# Nanobody substitutions at an exposed strand of a biotin/lipoyl-binding protein

This site poses a mixed chemical problem. An exposed β-strand offers backbone hydrogen bonds, but its side chains include both hydrophobic groups, which favor burial, and glutamates, which need water or a polar partner. The target is a biotin/lipoyl-binding protein from Flavobacteriaceae, possibly a single domain of it.

Target sequence: MEKKGTTSTQTETKLEKGKTQSIFLPTTGNQRGFILTKWYVKPGDIVKSGDVICEIENKKITMEFETFYSGKIVNTCRLNQKLTNGTEIVKIVGI

Starting nanobody: QVQLQESGGGLVQPGGSLRLSCIASGRTSSPGDLGWFRQVPGKERTFVSGITWLGRLKYYVNSVKGRFTISRDRAKNTVYLQMNSLKPEDTAVYYCAALREMMIADYWGQGTQVTVSS

Co-folded model of the target and the binder:
């Protein structure tokens, strides 16, 4: 998801007003069977960069996702949804 | 190759807290996860926690979720494990690790002892 060179320029991560960013399940390597098990946020919530937004689990591990962008939550996948690579977990709009 | 050096272990009472540190040196420009494993005498090392290069994805073995928090400081090449609500079952040697894949390590530090007892 992250591009070469972005670490040298990224310290503020606000989306432009009205622009959206989707967050997808990243490549999980050798782990499979992930389910979204907890939301800390819901559509309509305002979040800041670094806020924890959800947890995703399989039988062995729990992943915590933090939002990269500040903005408003406009779409989420369902609680207890089984996840595959490329599944959109959440969409955020700039405000 | 990467060198890993842990610190911060010690003796603590049940319910207490410790913060482990691990300084990475050498070829740390590789975009790899860093993490922690632990080992009880007579048993294999087991995965505890990992964190991605940018620190936005953190992952934990289910038995420590909610009690342990991993973080990293890329400027200092350091990864931390904040361990709260410690239990006697957390007693182990804790190893910092450079992960090749989630839960799979290529390199290890020397380990730091954590003992949870009254």
């Amino acid at each position: 998801m992250e591009k070469k060179g972005t670490t040298s320029t990224q310290t503020e991560t606000k989306l432009e007003k009205g622009k959206t960013q989707s967050i997808f399940l990243p490549t999980t390597g050798n782990q499979r069977g992930f389910i979204l098990t907890k939301w800390y946020v819901k559509p309509g919530d305002i979040v800041k960069s670094g806020d924890v937004i959800c947890e995703i689990e399989n039988k062995k591990i729990t992943m915590e996702f933090e939002t990269f962008y500040s903005g408003k939550i406009v779409n989420t996948c369902r609680l207890n949804q089984k996840l595959t690579n490329g599944t959109e977990i959440v969409k955020i709009v700039g405000i | 190759q990467v060198q890993l050096q842990e610190s911060g272990g010690g003796l603590v009472q049940p319910g207490g807290s410790l913060r482990l540190s691990c300084i990475a040196s050498g070829r740390t420009s590789s975009p790899g996860d860093l993490g922690w494993f632990r080992q009880v005498p007579g048993k294999e090392r087991t995965f505890v926690s990992g964190i991605t290069w940018l620190g936005r994805l953190k992952y934990y073995v289910n038995s420590v979720k909610g009690r342990f928090t991993i973080s990293r400081d890329r400027a200092k090449n350091t990864v931390y494990l904040q361990m709260n609500s410690l239990k006697p079952e957390d007693t182990a040697v804790y190893y910092c690790a450079a992960l090749r894949e989630m839960m799979i390590a290529d390199y290890w530090g020397q380990g730091t002892q954590v003992t949870v007892s009254s």

Numbering is sequential along each chain and follows no antibody scheme. All structures and effects are computed, and none comes from experiment.

In the starting model, binder Arg56, Lys58 and Tyr60 pair with the backbone of target Glu66, Glu64 and Thr62, respectively. The binder's CDR3 loop rests against target Asn30, Gln31 and Ile61. Each trial is compared with its parent, the best design up to that point.

## Trial 1: Trp53Gln + Leu57Tyr

Carrying Trp53Gln + Leu57Tyr, the binder forms a predicted interaction that roughly matches the parent's. In CDR2, Tyr57 keeps leucine's contacts with target Met63 and Phe65 and adds Pro26, while position 53 has no steady partner either way. The extra reach brings no evident benefit, and the parent stays.

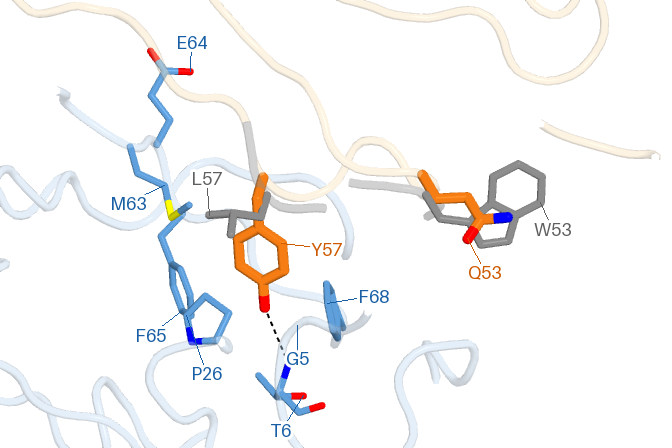
Trp53Gln + Leu57Tyr, with old side chains gray, new ones orange and target residues, including Pro26, Met63 and Phe65, blue. These views use one predicted model apiece and draw its polar contacts as dashes; the text counts only contacts that most of the models share.

## Trial 2: Glu101Ala + Met103Tyr

Under Glu101Ala + Met103Tyr, predicted binding is worse. Alanine removes a CDR3 hydrogen bond to target Asn30, and Tyr103 keeps target Gln31 and Ile61 but loses Lys60. Either loss could matter.

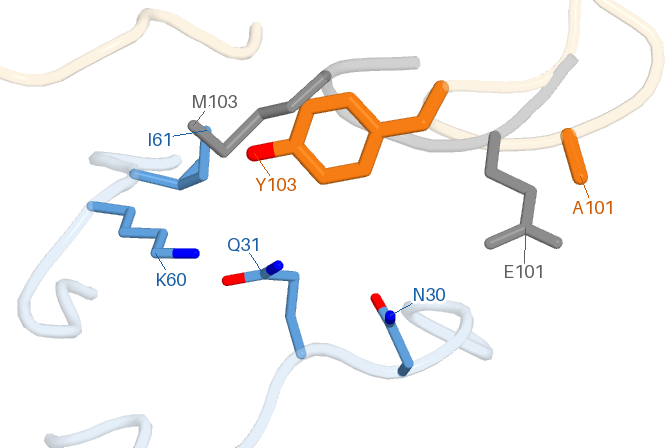
Glu101Ala + Met103Tyr beside target Asn30, Gln31, Lys60 and Ile61.

## Trial 3: Gly55Tyr + Leu57Met

With Gly55Tyr + Leu57Met, the nanobody is expected to bind much as before. Tyr55 only grazes target Glu66 and Phe68. Met57 adds target Pro26, as tyrosine does there, and neither substitution is kept.

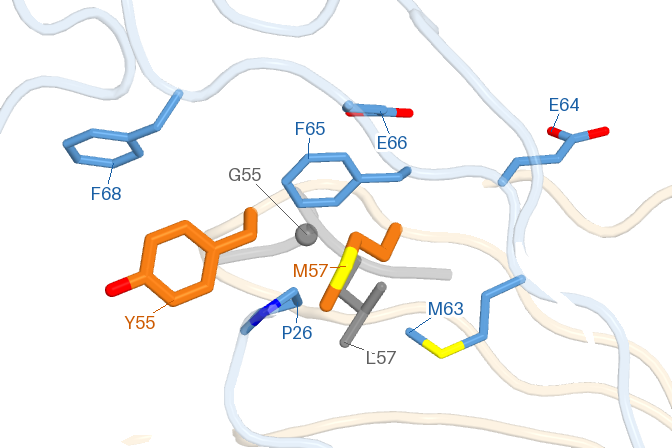
Gly55Tyr + Leu57Met near target Pro26, Phe65, Glu66 and Phe68.

## Trial 4: Gly32Ser + Leu34Met

Applied to this binder, Gly32Ser + Leu34Met is predicted to be about neutral. Neither CDR1 position engages the target consistently before or after, and the parent stays.

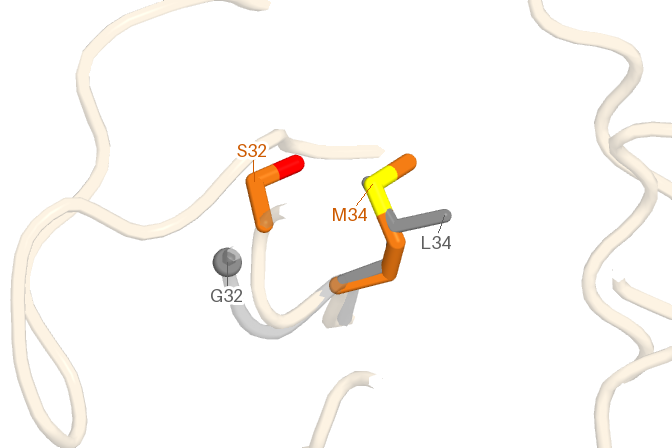
Gly32Ser + Leu34Met, with the old binder overlaid on the new pose and no target residue near enough to draw.

## Trial 5: Thr52Tyr + Arg56Tyr

If Thr52Tyr + Arg56Tyr is introduced, the computed verdict is improvement, and this design becomes the parent. Tyr56 keeps the backbone bond to target Glu66 but gives up arginine's salt bridge to it and the contact with Phe68. Binder position 52 remains without a steady partner. Elsewhere, binder Asn62 gains a hydrogen bond to the backbone of target Lys60, a residue that binder Met103 stops touching. These contacts do not readily explain the gain.

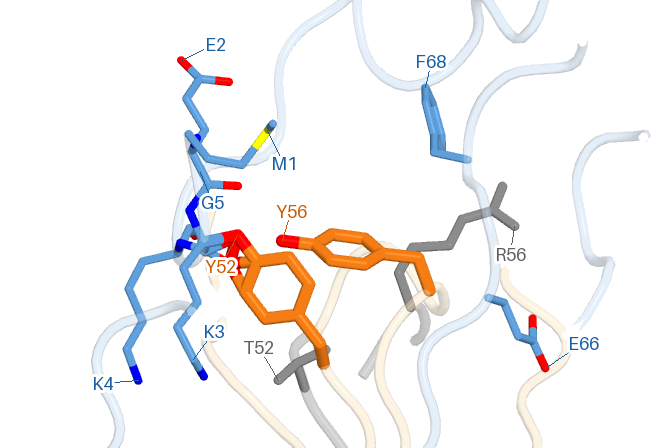
Thr52Tyr + Arg56Tyr with target Glu2, Glu66 and Phe68.

## Trial 6: Leu54Asn + Tyr56Arg

Carrying Leu54Asn + Tyr56Arg, the binder forms a weaker modelled interaction than the parent. Asn54 loses leucine's contact with target Gln10. The restored Arg56 reaches target Phe68 but does not recover its salt bridge, so its charge may be poorly compensated here.

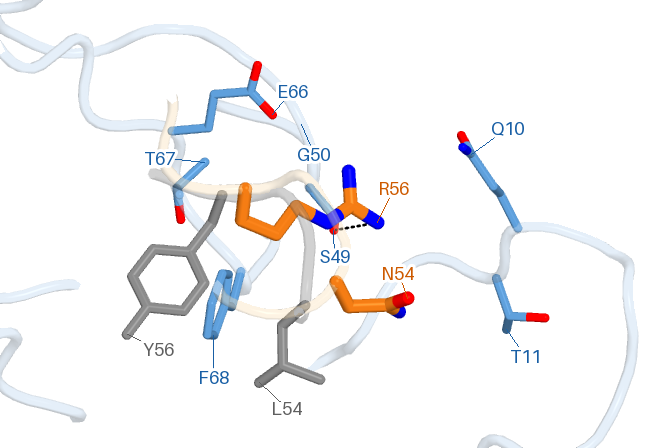
Leu54Asn + Tyr56Arg near target Gln10, Glu66 and Phe68.

## Trial 7: Leu57Lys + Tyr59Phe

Under Leu57Lys + Tyr59Phe, computed binding is worse. Lys57 trades target Met63 for Pro26, Phe59 adds target Ile61, and binder Met102 also loses target Met63. A plausible cost is placing lysine's charge beside a hydrophobic patch.

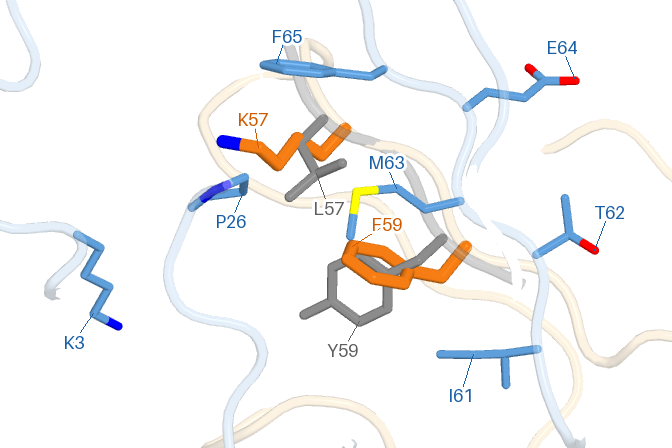
Leu57Lys + Tyr59Phe with target Pro26, Ile61, Met63 and Phe65.

## Trial 8: Ser29Tyr + Ser30Ile

With Ser29Tyr + Ser30Ile, the nanobody is predicted to bind about as readily as before. The bulkier CDR1 side chains find no lasting target contact, just like the serines, and are not retained.

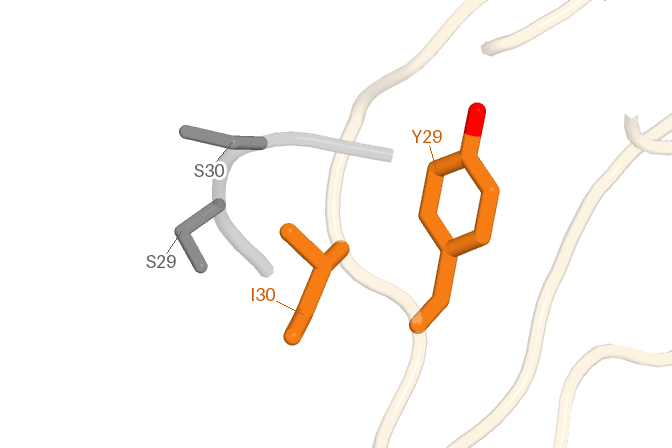
Ser29Tyr + Ser30Ile, with the old binder overlaid on the new pose and no target residue within drawing range.

## Trial 9: Leu54Val + Met103Tyr

Leu54Val + Met103Tyr is predicted to be detrimental to binding. The shorter Val54 misses target Gln10, and binder Asn62 loses a hydrogen bond to target Lys60. Tyr103 touches the same target residues as methionine, Gln31 and Ile61, though a rigid ring may fit them less well.

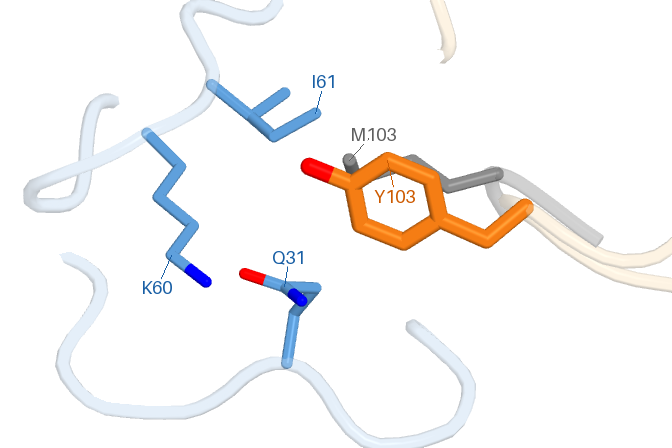
Met103Tyr beside target Gln31, Lys60 and Ile61.

## Trial 10: Leu54Tyr + Arg100Gln

If Leu54Tyr + Arg100Gln is introduced, the computed verdict is essentially no change, so the parent stays. Binder position 100 has no steady contact in either form. Tyr54 loses target Gln10, which suggests that this contact is dispensable.

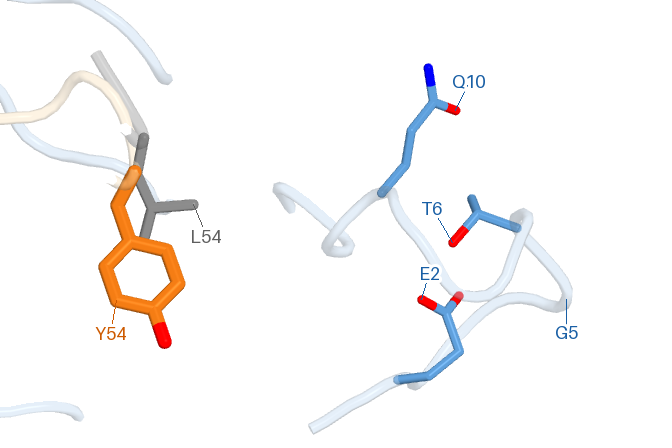
Leu54Tyr with target Glu2, Gly5, Thr6 and Gln10.

## Trial 11: Leu54Ser + Leu57Ile

Carrying Leu54Ser + Leu57Ile, the binder forms a stronger predicted interaction and becomes the parent. The small, polar Ser54 leaves target Gln10 and hydrogen-bonds to Glu2. The β-branched Ile57 keeps target Phe65 and exchanges Met63 for Pro26.

The pose also shifts: binder Tyr52 now bonds to the backbone of target Thr27, and binder Met102 reaches target Phe34. The gain may lie in this broader reseating, and neither substitution can be credited alone.

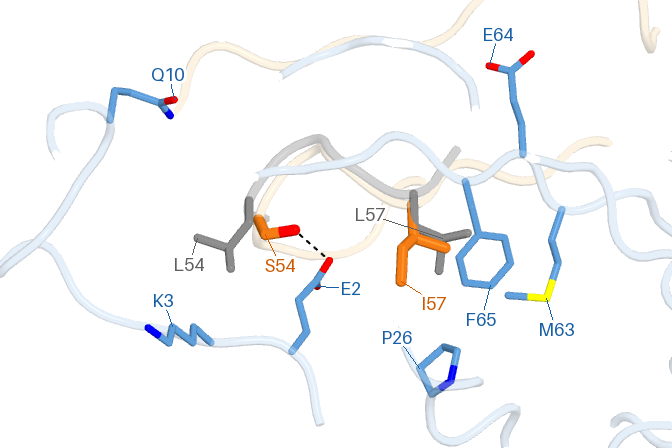
Leu54Ser + Leu57Ile near target Glu2, Gln10, Pro26, Met63 and Phe65.

## Trial 12: Tyr56Gly + Lys58Asn

Under Tyr56Gly + Lys58Asn, modelled binding is worse. Glycine removes a ring that now lies against target Glu66, Thr67 and Phe68, while Asn58 replaces the salt bridge to target Glu66 with a hydrogen bond. Both backbone bonds survive, suggesting that side chains add substantially to the strand pairing.

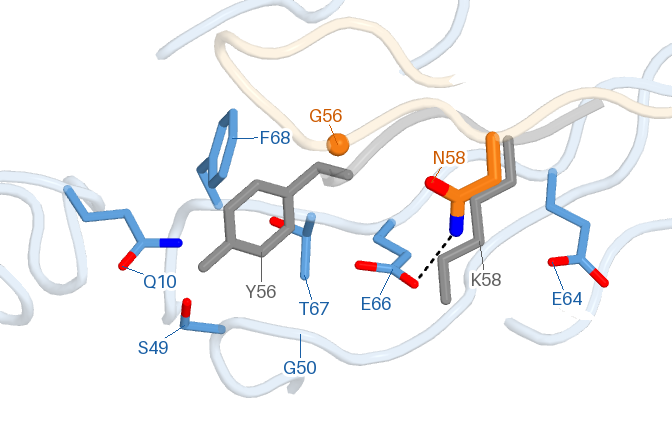
Tyr56Gly + Lys58Asn along target Glu64, Glu66, Thr67 and Phe68.

## Trial 13: Asp33Gly + Trp53Arg

With Asp33Gly + Trp53Arg, the nanobody is expected to bind more readily, and both substitutions are carried forward. Binder Trp53 rests on target Lys4, whereas Arg53 only brushes target Glu2. Position 33 in CDR1 has no steady contact either way. The contacts explain little, although binder Tyr56 gains a hydrogen bond to target Ser49, and a more positive binder may suit the nearby glutamates.

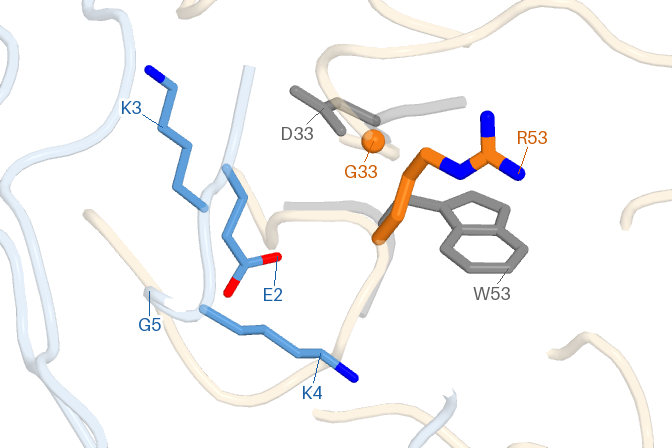
Asp33Gly + Trp53Arg with target Glu2, Lys3, Lys4 and Gly5.

## Trial 14: Tyr52Arg + Ile57Leu

Applied to this parent, Tyr52Arg + Ile57Leu is predicted to be detrimental. Binder Tyr52 contacts target Glu2, Pro26 and Met63 and bonds to Thr27, but arginine merely skims Pro26 and Thr27. Leu57 returns from target Pro26 to Met63, and binder Met102 loses target Phe34. Much of the arrangement from trial 11 appears undone.

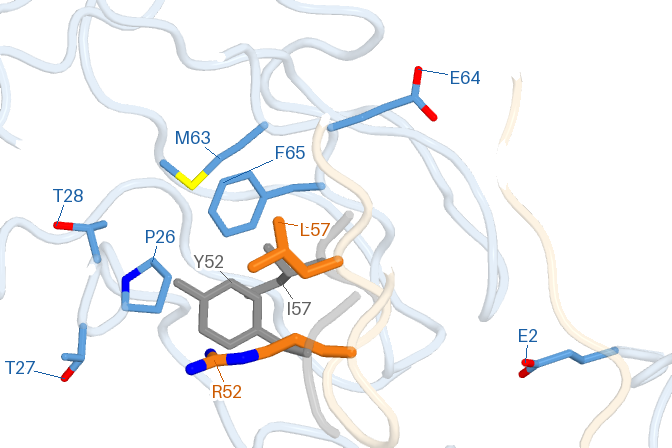
Tyr52Arg + Ile57Leu near target Pro26, Thr27, Met63 and Phe65.

## Trial 15: Tyr52Leu + Tyr56Ser

If Tyr52Leu + Tyr56Ser is introduced, the computed verdict is impairment. Leu52 lacks a hydroxyl and retains only target Pro26, while Ser56 keeps only its backbone bond to target Glu66. Binder Met102 also loses target Gln31, Phe34 and Ile61, so removing both rings seems to loosen packing beyond CDR2.

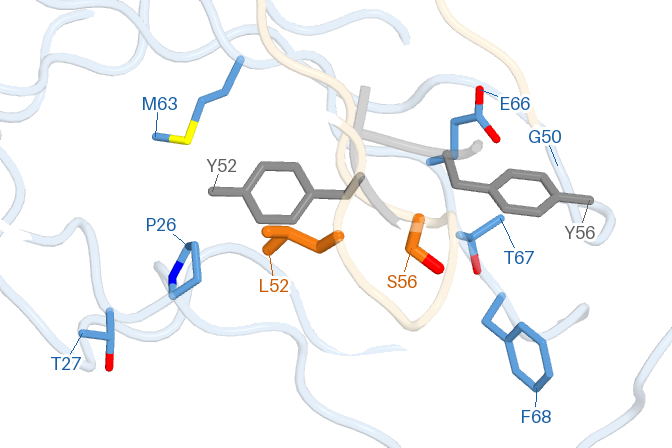
Tyr52Leu + Tyr56Ser with target Pro26, Thr27, Glu66 and Phe68.

## Trial 16: Ser54Asn + Tyr56Thr

Carrying Ser54Asn + Tyr56Thr, the binder roughly matches the parent in predicted binding and does not replace it. Asn54 loses the hydrogen bonds to target Glu2, and Thr56 loses the one to target Ser49, so these appear inessential. Unlike glycine or serine, threonine still nestles against target Glu66 and Phe68, which may explain the tolerance.

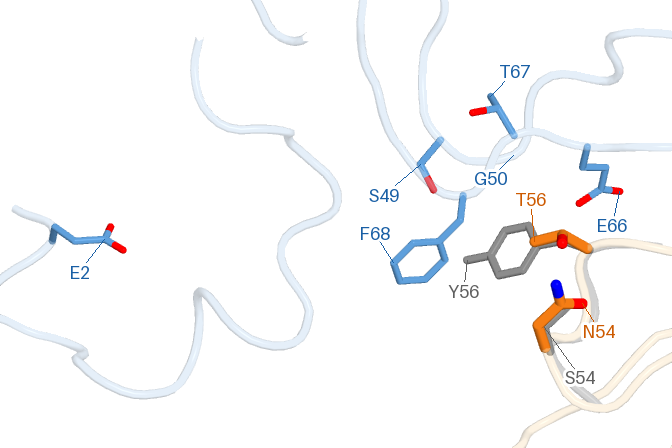
Ser54Asn + Tyr56Thr near target Glu2, Ser49, Glu66 and Phe68.

## Trial 17: Ser54Asp + Tyr59Gly

Under Ser54Asp + Tyr59Gly, predicted binding is worse. Asp54 loses the bonds to target Glu2, possibly through charge repulsion, and Gly59 removes a ring from target Met63. Binder Tyr52 also lets go of target Pro26 and Thr27.

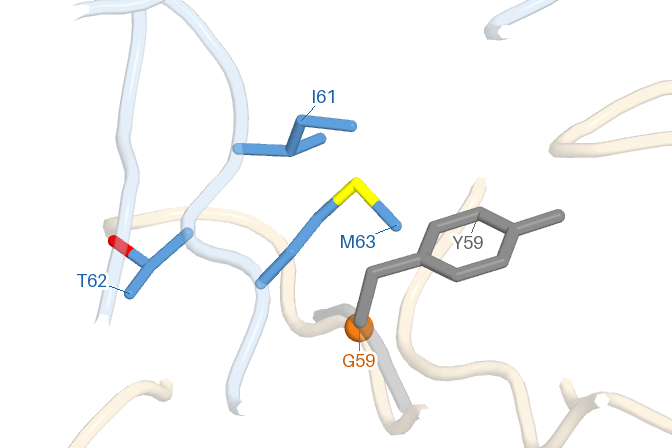
Tyr59Gly beside target Ile61, Thr62 and Met63.

## Trial 18: Ser54Asn + Met102Lys

With Ser54Asn + Met102Lys, the nanobody is expected to bind far less readily. Binder Met102 sits among target Thr28, Gln31, Phe34, Ile61 and Met63, whereas lysine lies along Thr27, Thr28 and Gly29. Asn54 trades target Glu2 for Phe68, and binder Tyr52 loses target Pro26, Thr27 and Met63. Since Ser54Asn is tolerated in trial 16, the likelier cause is lysine vacating a largely hydrophobic pocket, though it is not tested alone.

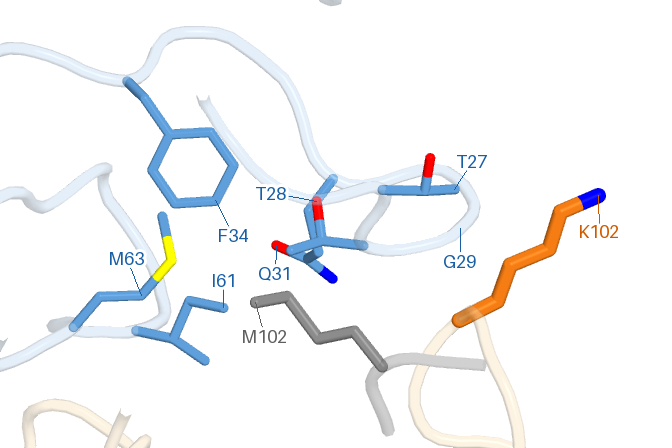
Met102Lys with target Thr27, Thr28, Phe34, Ile61 and Met63.

## Trial 19: Tyr56Arg + Lys58Arg

Tyr56Arg + Lys58Arg is predicted to be detrimental to binding. Arg58 preserves lysine's contacts, and Arg56 adds a salt bridge to target Glu66 but loses Thr67. Binder Tyr52 loses target Met63 as well. Exposed salt bridges compete with water and may not repay the lost packing.

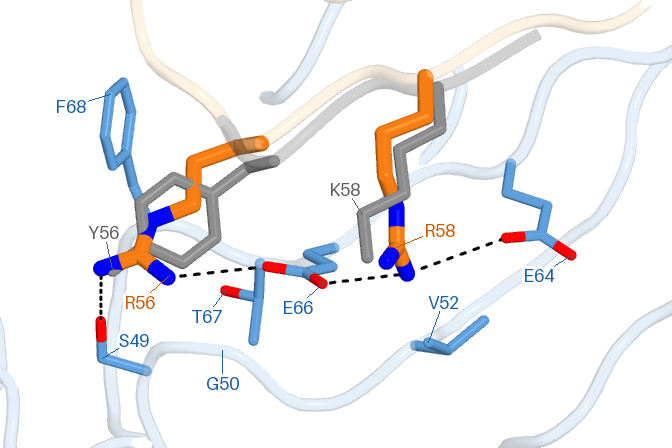
Tyr56Arg + Lys58Arg near target Ser49, Glu64, Glu66, Thr67 and Phe68.

## Asp33Gly + Thr52Tyr + Trp53Arg + Leu54Ser + Arg56Tyr + Leu57Ile

The best design combines the substitutions of trials 5, 11 and 13. Its predicted binding is far better than that of the start, and its interface is modelled with confidence.

Final sequence: QVQLQESGGGLVQPGGSLRLSCIASGRTSSPGGLGWFRQVPGKERTFVSGIYRSGYIKYYVNSVKGRFTISRDRAKNTVYLQMNSLKPEDTAVYYCAALREMMIADYWGQGTQVTVSS

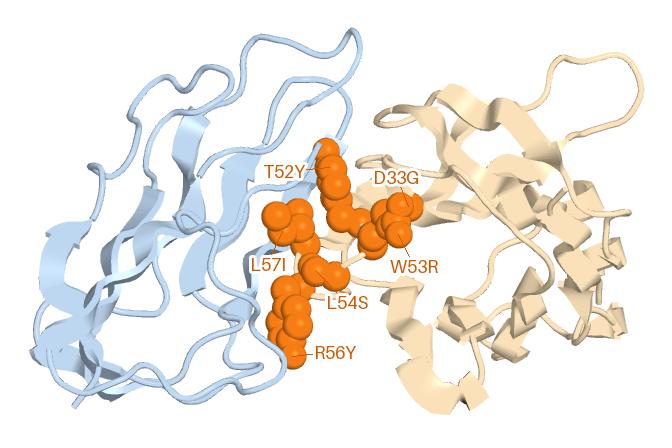
The whole final complex, with the target pale blue, the binder pale orange and side chains that differ from the start as orange spheres.

## What this target wants from a binder

The predictions favor backbone pairing through binder positions 56, 58 and 60, supported by hydrogen bonds from framework Asn62. Binder Lys58 and Lys65 supply salt bridges to target Glu66 and Glu55, respectively.

Around that strand, they favor uncharged side chains that pack closely. Binder Met102 fills the pocket by target Phe34, Ile61 and Met63, while binder Tyr52, Ile57 and Tyr59 together cover target Pro26, Met63 and Phe65. Binder position 56 suits tyrosine, with threonine apparently tolerated. Ser54 and the Gly33 and Arg53 pair belong to the favored binder, although their individual contributions are unresolved.

The predictions argue against lysine at binder position 102 above all. They also disfavor designs with lysine at 57, arginine in place of Tyr52 or Tyr56, very small residues at 56 or 59, or tyrosine at 103. Added bulk in CDR1 brings no predicted gain. Because all substitutions come in pairs, each single-position preference remains an inference.